Biochemist: What is the target, and where is its site?

Structural biologist: It is a carrier domain-containing protein from Streptomyces, possibly just one domain of it. The site is mostly helical, with adjoining loops. Every structure and outcome here is a computational prediction, and none comes from an assay.

Biochemist: The target sequence is: MTTPDPELLAVVRRHLPELTEDTEITEDSPLAELGLDSMRAVDVLFDIEDTFGVSLPDAALRPDTFNSLGGLRAALEQARVSA

The starting binder, a nanobody numbered sequentially along its chain, is: QVQLAESGGGLVQAGGSLRLSCAASGRTSSINYMGWFRQAPGKERDFVAGITEYSGKIYYADSVKGRFTITRDNYKNTLYLQMDSLKPEDTAVYYCKGIEPISGYFEFGAVWGQGTLVTVSS

Predicted structure:
């Protein structure tokens, strides 16, 4: 069982109001099925920037970024390399 | 299409204040986010402050917390950045950014203003 980064998971959970603490979220969980929509996606991006102290590039504004926690993590790691 | 126009930059002494404005025009109802970024000479563009449309949450970079205040006038479609206790390190071109949806699937476009120069002298 894959265990996601706890800080990133916390960001995602606070923007998905239908989830409970018992809902499992893995790297591959489809975030749209968990309640992520276009408006919440923008909030998640900025919460990531605030939480991790990075500036995400405009290239991260793609559907691949929001498919899963893995997509968000990849965008975060790309921002760290570009910084 | 949405257009962004910054104003309010200029030269100010350290410890002083400036207020930047970003007027949004065009199809402004589609904007999900507005924020301020800055680029100092020889540096990458860095986040300063932002506000999201959905939650209305306000975000500040650590370097400006307690000194800068972002506000938005929804009637005028204008984003403001009140900059107090300015330091020479705040010298940069300040950019306004908007994010809008492009298509039905998590695809967004960034819209940037032309930038306004803020110079803080010691």
């Amino acid at each position: 069982m894959t265990t996601p980064d706890p800080e990133l998971l916390a960001v995602v959970r606070r923007h998905l109001p239908e989830l409970t603490e018992d809902t499992e979220i893995t790297e591959d969980s489809p975030l749209a099925e968990l309640g992520l929509d276009s408006m919440r996606a923008v909030d998640v991006l900025f919460d990531i920037e605030d939480t991790f102290g990075v500036s995400l590039p405009d290239a991260a504004l793609r559907p691949d970024t929001f498919n899963s926690l893995g997509g968000l993590r990849a965008a975060l790691e790309q921002a760290r390399v570009s910084a | 299409q949405v257009q962004l126009a910054e104003s309010g930059g200029g030269l100010v002494q350290a410890g002083g204040s400036l207020r930047l404005s970003c007027a949004a025009s065009g199809r402004t109802s589609s904007i999900n986010y507005m924020g301020w970024f800055r680029q100092a000479p020889g540096k990458e563009r860095d986040f300063v402050a932002g506000i999201t449309e959905y939650s209305g949450k306000i975000y500040y970079a650590d370097s400006v917390k307690g000194r800068f205040t972002i506000t938005r006038d929804n009637y005028k479609n204008t984003l403001y950045l009140q900059m107090d206790s300015l330091k020479p390190e705040d010298t940069a071109v300040y950019y306004c950014k908007g994010i809008e949806p492009i298509s039905g699937y998590f695809e967004f476009g960034a819209v940037w203003g032309q930038g306004t120069l803020v110079t803080v002298s010691s």

In what direction, if any, would K57R move binding?

Structural biologist: No direction; predicted binding stays put. The substitution keeps a positive charge in the binder's CDR2 loop. Neither design has a reliable placement on the target, so the start remains our reference, the best design so far.

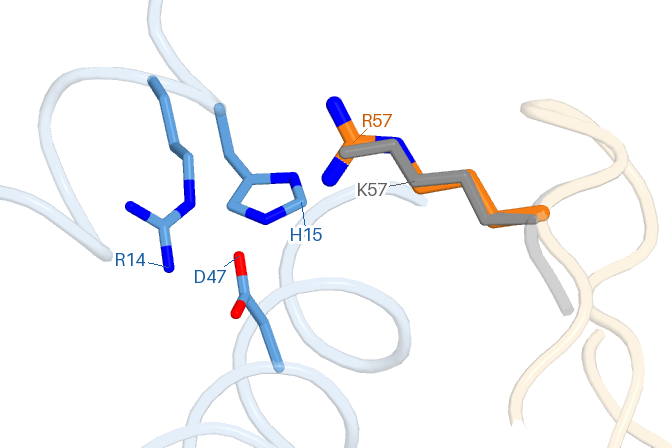
K57R near target Arg14, His15 and Asp47, with the old side chain gray, the new one orange and target residues blue. These views use one predicted model apiece and draw its polar contacts as dashes; some don't hold up in repeat predictions, and the text doesn't count them.

Biochemist: Give me a call on I99F with F108W: keep, cut, or indifferent?

Structural biologist: Cut; predicted binding worsens. Both enlarge hydrophobic side chains in CDR3, but with the placement still uncertain, no contacts explain the loss.

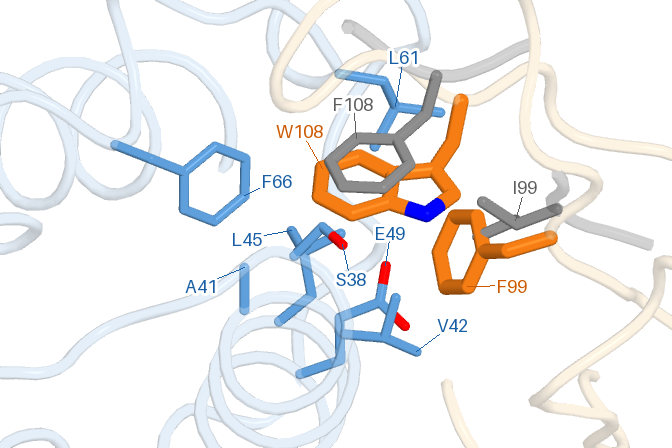
I99F and F108W near target Val42, Leu45, Leu61 and Phe66.

Biochemist: Does Y33M help or hurt?

Structural biologist: Neither, in the prediction. A flexible methionine replaces an aromatic ring in CDR1, and the binder still has no settled position.

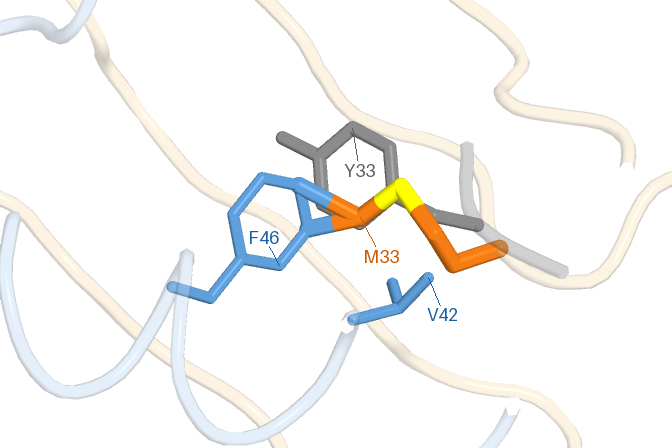
Y33M near target Val42 and Phe46.

Biochemist: What would you expect from F106L?

Structural biologist: Expect roughly unchanged binding. The CDR3 leucine is modelled against target Pro63 and Phe66, but the reference offers no dependable contacts for comparison. We keep Phe106.

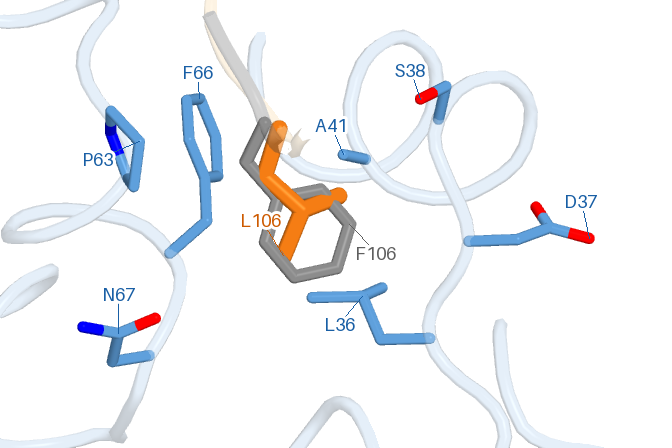
F106L near target Ser38, Pro63 and Phe66.

Biochemist: Rate N32S as positive, negative, or null for affinity.

Structural biologist: Null, by the prediction. The small, polar serine in CDR1 touches target Val42, but that brings no clear gain over asparagine, and the reference stands.

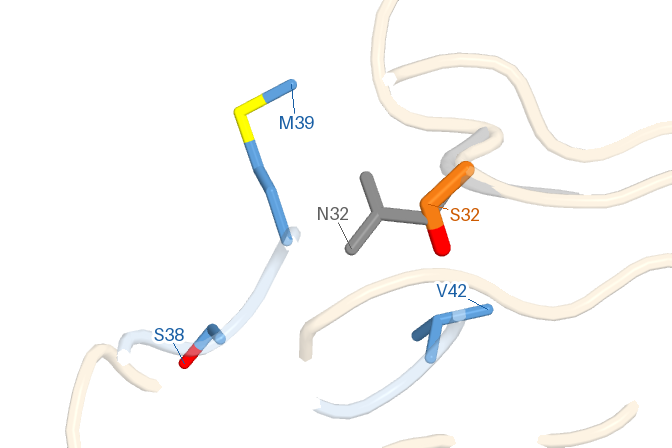
N32S near target Ser38, Met39 and Val42.

Biochemist: How would N32L change the binder's engagement with the target?

Structural biologist: It greatly strengthens predicted engagement. The binder now has a credible placement, with Leu32 resting on target Val42. Serine reaches the same valine without benefit, so I infer that a larger, nonpolar side chain is what counts, covering the valine without burying a polar group. This becomes the reference.

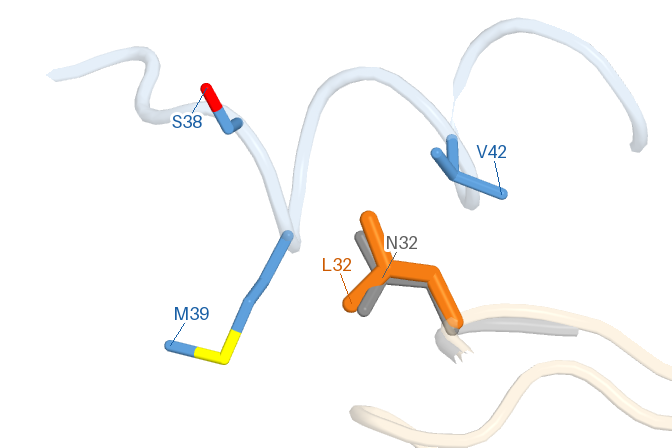
N32L near target Ser38, Met39 and Val42.

Biochemist: Which way would Y59N with F108I move binding?

Structural biologist: Downward, in the model. Tyr59 in CDR2 lies against target Phe46, Asp47 and Asp50; asparagine gains a hydrogen bond to the Phe46 backbone but loses Asp47. Isoleucine at 108 keeps target Leu61 and Phe66 but gives up the ring's contacts with Ser38, Ala41 and Val42. Other contacts shift too. Losing aromatic surface may be the cost, though I cannot divide it between the substitutions.

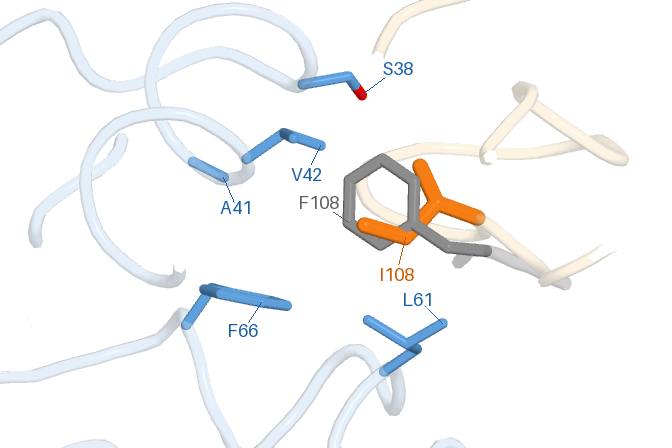
F108I near target Ser38, Ala41, Val42, Leu61 and Phe66.

Biochemist: Keep, cut, or indifferent on Y33R with Y54G?

Structural biologist: Cut; predicted binding worsens sharply, and the placement becomes unreliable. In the reference, Tyr33 meets target Phe46, and Tyr54 in CDR2 meets target Met39 and Arg40. One substitution brings charge to a hydrophobic contact and the other removes a side chain altogether. Either could be responsible.

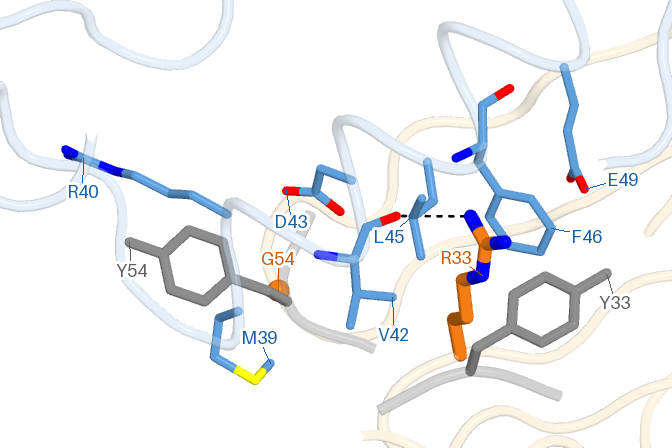
Y33R and Y54G near target Met39, Arg40 and Phe46.

Biochemist: Does Y54I alone help or hurt?

Structural biologist: It hurts predicted binding. Isoleucine keeps target Met39 but loses Arg40. Binder Ser55 also loses its backbone hydrogen bond to target Asp43, and binder Phe106 its contact with Asn67. The longer, flat tyrosine probably spans the methionine and arginine while steadying its own loop.

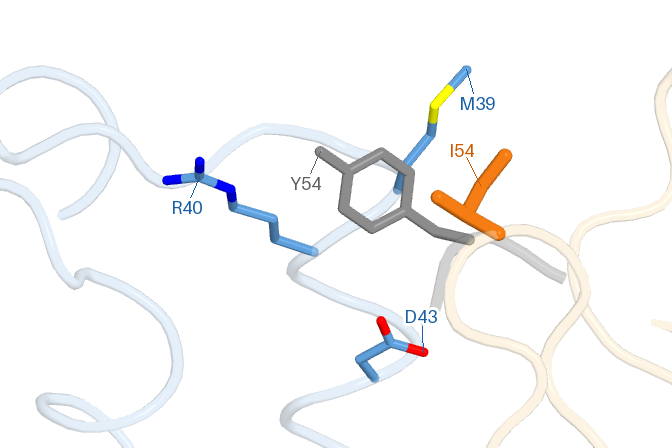
Y54I near target Met39, Arg40 and Asp43.

Biochemist: What should I expect of I58K?

Structural biologist: Expect about the same binding. Neither side chain at this CDR2 position makes lasting contact with the target, so the added charge apparently has no partner. Ile58 stays.

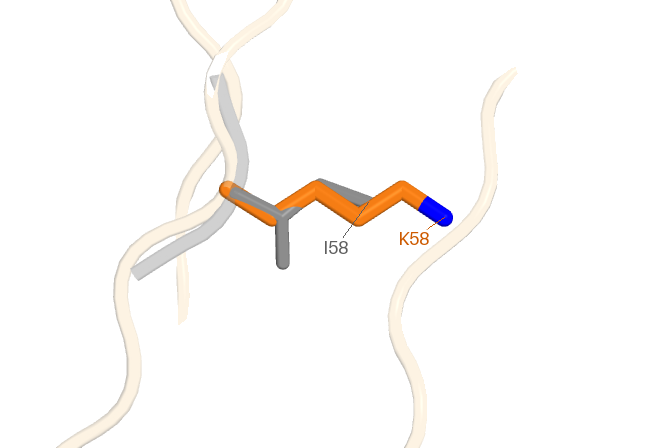
I58K, with no target residue close enough to draw.

Biochemist: Is Y105L with E107D positive, negative, or null for affinity?

Structural biologist: Positive, as predicted. In CDR3, Tyr105 touches target Ala32 and hydrogen-bonds to the Leu36 backbone, whereas leucine lies against target Asp37. At 107, the shorter aspartate keeps glutamate's charge and its contact with target Pro63. Smaller side chains may let the loop sit more comfortably, but the contacts do not explain the gain or assign it to either substitution. Both enter the reference.

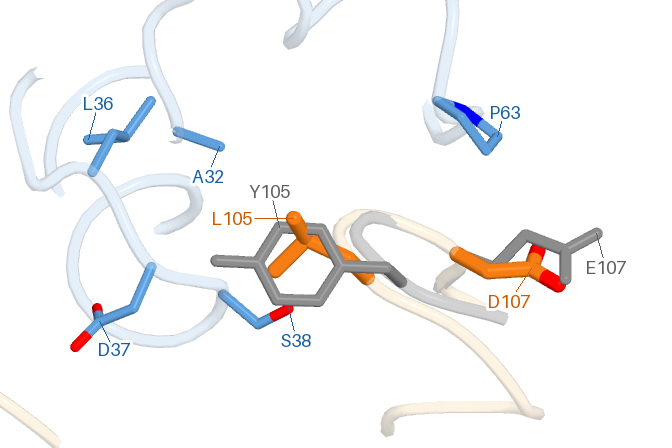
Y105L and E107D near target Ala32, Leu36, Asp37 and Pro63.

Biochemist: How would S55H with F106N change engagement?

Structural biologist: It severely weakens predicted engagement, leaving no trustworthy placement. Binder Ser55 hydrogen-bonds to target Asp43 through both side chain and backbone, and histidine may be too bulky there. Phe106 nestles among target Ala32, Leu36, Asp37, Ser38, Ala41, Pro63, Phe66 and Asn67, a space that small, polar asparagine would probably fill poorly. Both are plausible causes.

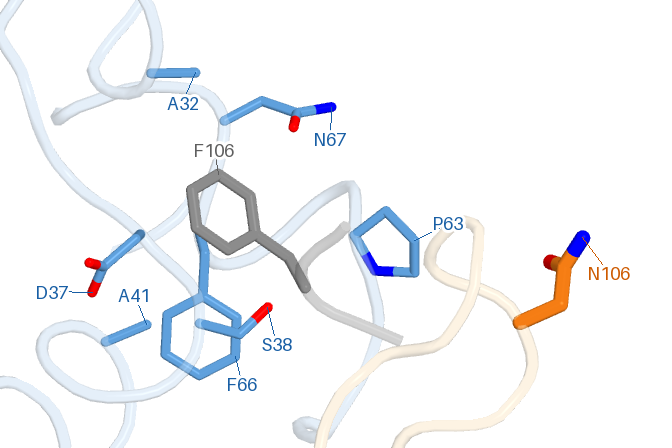
F106N, laid onto the earlier design's pose, near target Ala32, Ala41, Pro63 and Phe66.

Biochemist: In what direction would Y33F move binding?

Structural biologist: Upward, in the prediction. The ring stays on target Phe46, and binder Ile99 gains a contact with target Val42. Only a hydroxyl is removed, so I infer that this hydrophobic patch suits a wholly nonpolar ring. This design is the new reference.

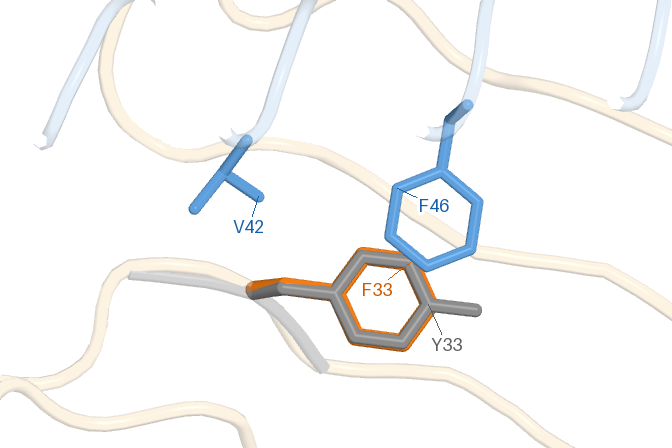
Y33F near target Val42 and Phe46.

Biochemist: What is your call on E100A with S103T?

Structural biologist: Indifferent; predicted binding is flat. Neither CDR3 position holds a steady target contact before or after. Binder Ile99 loses target Val42 without evident cost, so that contact alone may not explain the gain from Y33F. The reference stays.

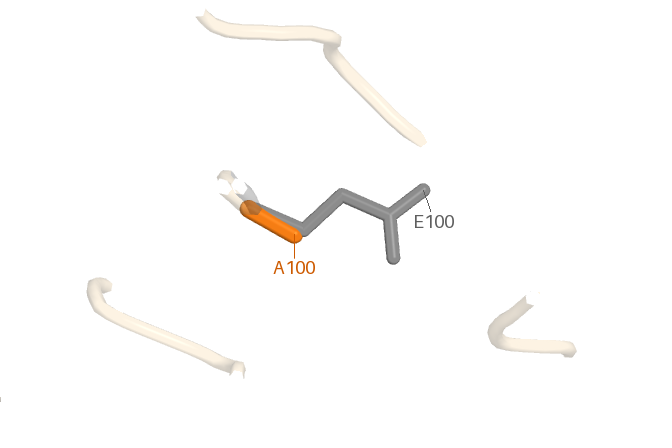
E100A, with no target residue close enough to draw.

Biochemist: Does S29D with K57R help or hurt?

Structural biologist: Neither, as modelled. Position 29 in CDR1 stays clear of the target. Unlike lysine, Arg57 forms salt bridges with target Asp47 and Asp50, but it also approaches the like charge of target Arg14, which might offset them.

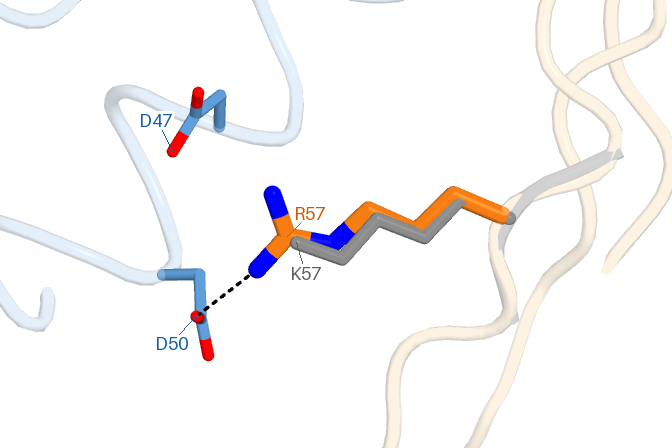
K57R near target Asp47 and Asp50.

Biochemist: What would you expect from K57R alone on this reference?

Structural biologist: Expect roughly unchanged binding. Both salt bridges form, now without the approach to Arg14, so repulsion is an insufficient explanation. Exposed charge pairs often barely repay the cost of shedding water and fixing a flexible side chain, which may apply here. We keep Lys57.

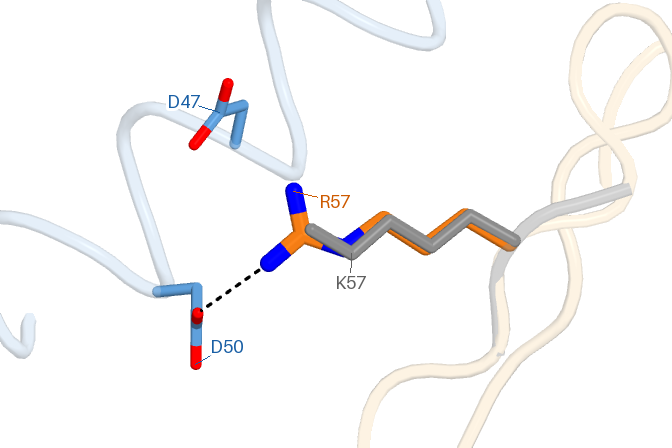
K57R near target Asp47 and Asp50.

Biochemist: Rate T52S with Y59H for affinity.

Structural biologist: Strongly negative, by the prediction. In CDR2, serine keeps Thr52's hydrogen bond to target Asp43 but, lacking the methyl group, loses its packing against Asp43 and Phe46. His59 still touches target Phe46 and hydrogen-bonds to Asp50, but lacks tyrosine's packing against Asp47 and Asp50. Hydrogen bonds seem not to replace close fit here, though the two effects are inseparable.

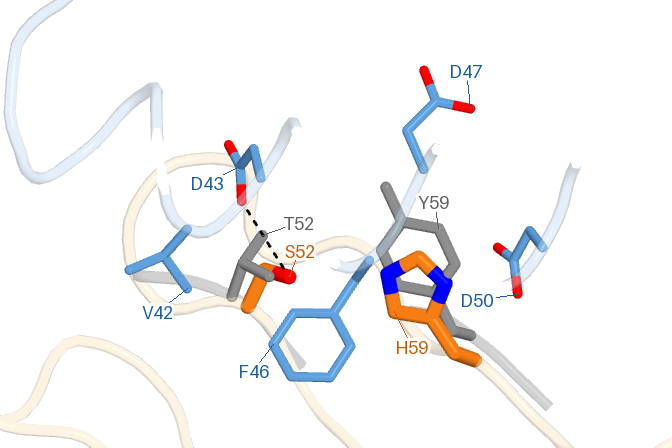
T52S and Y59H near target Asp43, Phe46, Asp47 and Asp50.

Biochemist: How would F33V with F106L change engagement?

Structural biologist: It greatly weakens predicted engagement. Val33 touches target Val42 and Phe46, but Leu106 retains only Asp37 and Phe66 from the ring's broad set of contacts, and its backbone hydrogen bond to Ser38 is gone. Binder Thr52 also loses target Phe46, and Tyr54 loses Arg40. F106L is neutral in the starting design, perhaps because there is no settled interface to damage, so I cannot blame it alone.

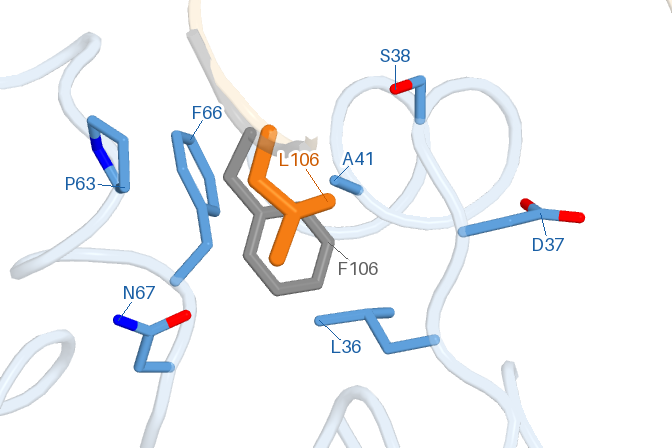
F106L near target Asp37, Ser38, Pro63 and Phe66.

Biochemist: Which way would F108P move binding?

Structural biologist: Steeply downward, in the model, with no reliable placement left. Phe108 covers target Ser38, Ala41, Val42 and Phe66. Proline removes that aromatic surface and constrains the backbone, probably disturbing CDR3 as well.

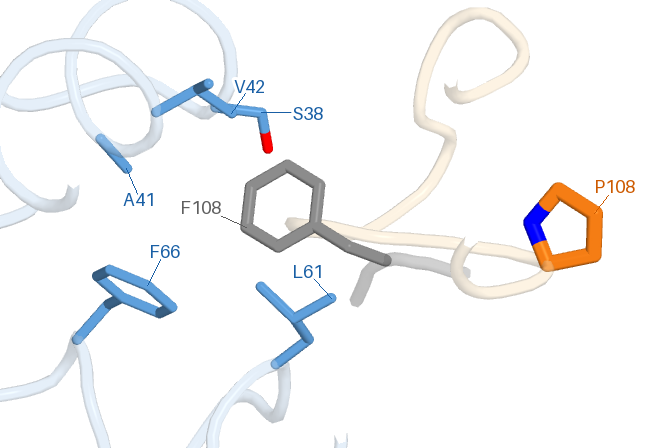
F108P, laid onto the earlier design's pose, near target Ser38, Ala41, Val42 and Phe66.

Biochemist: Which design is best overall?

Structural biologist: The one carrying N32L, Y33F, Y105L and E107D. It is predicted to bind far better than the start, with a confidently modelled interface.

Its sequence is: QVQLAESGGGLVQAGGSLRLSCAASGRTSSILFMGWFRQAPGKERDFVAGITEYSGKIYYADSVKGRFTITRDNYKNTLYLQMDSLKPEDTAVYYCKGIEPISGLFDFGAVWGQGTLVTVSS

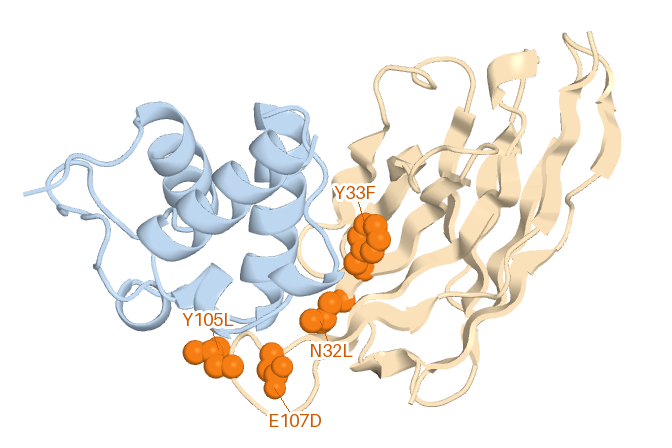
The final complex, target pale blue and binder pale orange, with side chains that differ from the start as orange spheres.

Biochemist: So what does this target want from a binder?

Structural biologist: The predictions favor nonpolar cover for target Val42 and Phe46: leucine at binder position 32 and phenylalanine at 33, supported by Ile99 and framework Phe47. They favor aromatic rings at 106 and 108 over the patch around target Ala41 and Phe66, with Leu105 and Asp107 as a pair alongside.

In CDR2, they favor Tyr54 across target Met39 and Arg40, the small hydroxyl-bearing Thr52 and Ser55 at target Asp43, and Tyr59 beside target Phe46. Evidence for positions 52, 55 and 59 comes only from paired substitutions. Binder Lys97 and Trp112 add a salt bridge and a hydrogen bond to target Asp58, though no substitution probes them.

The predictions argue against shrinking the interface rings, putting charge or strongly polar groups into the hydrophobic contacts, or placing proline at 108. Extra salt bridges from position 57, and the substitutions tried away from the interface, bring no predicted gain.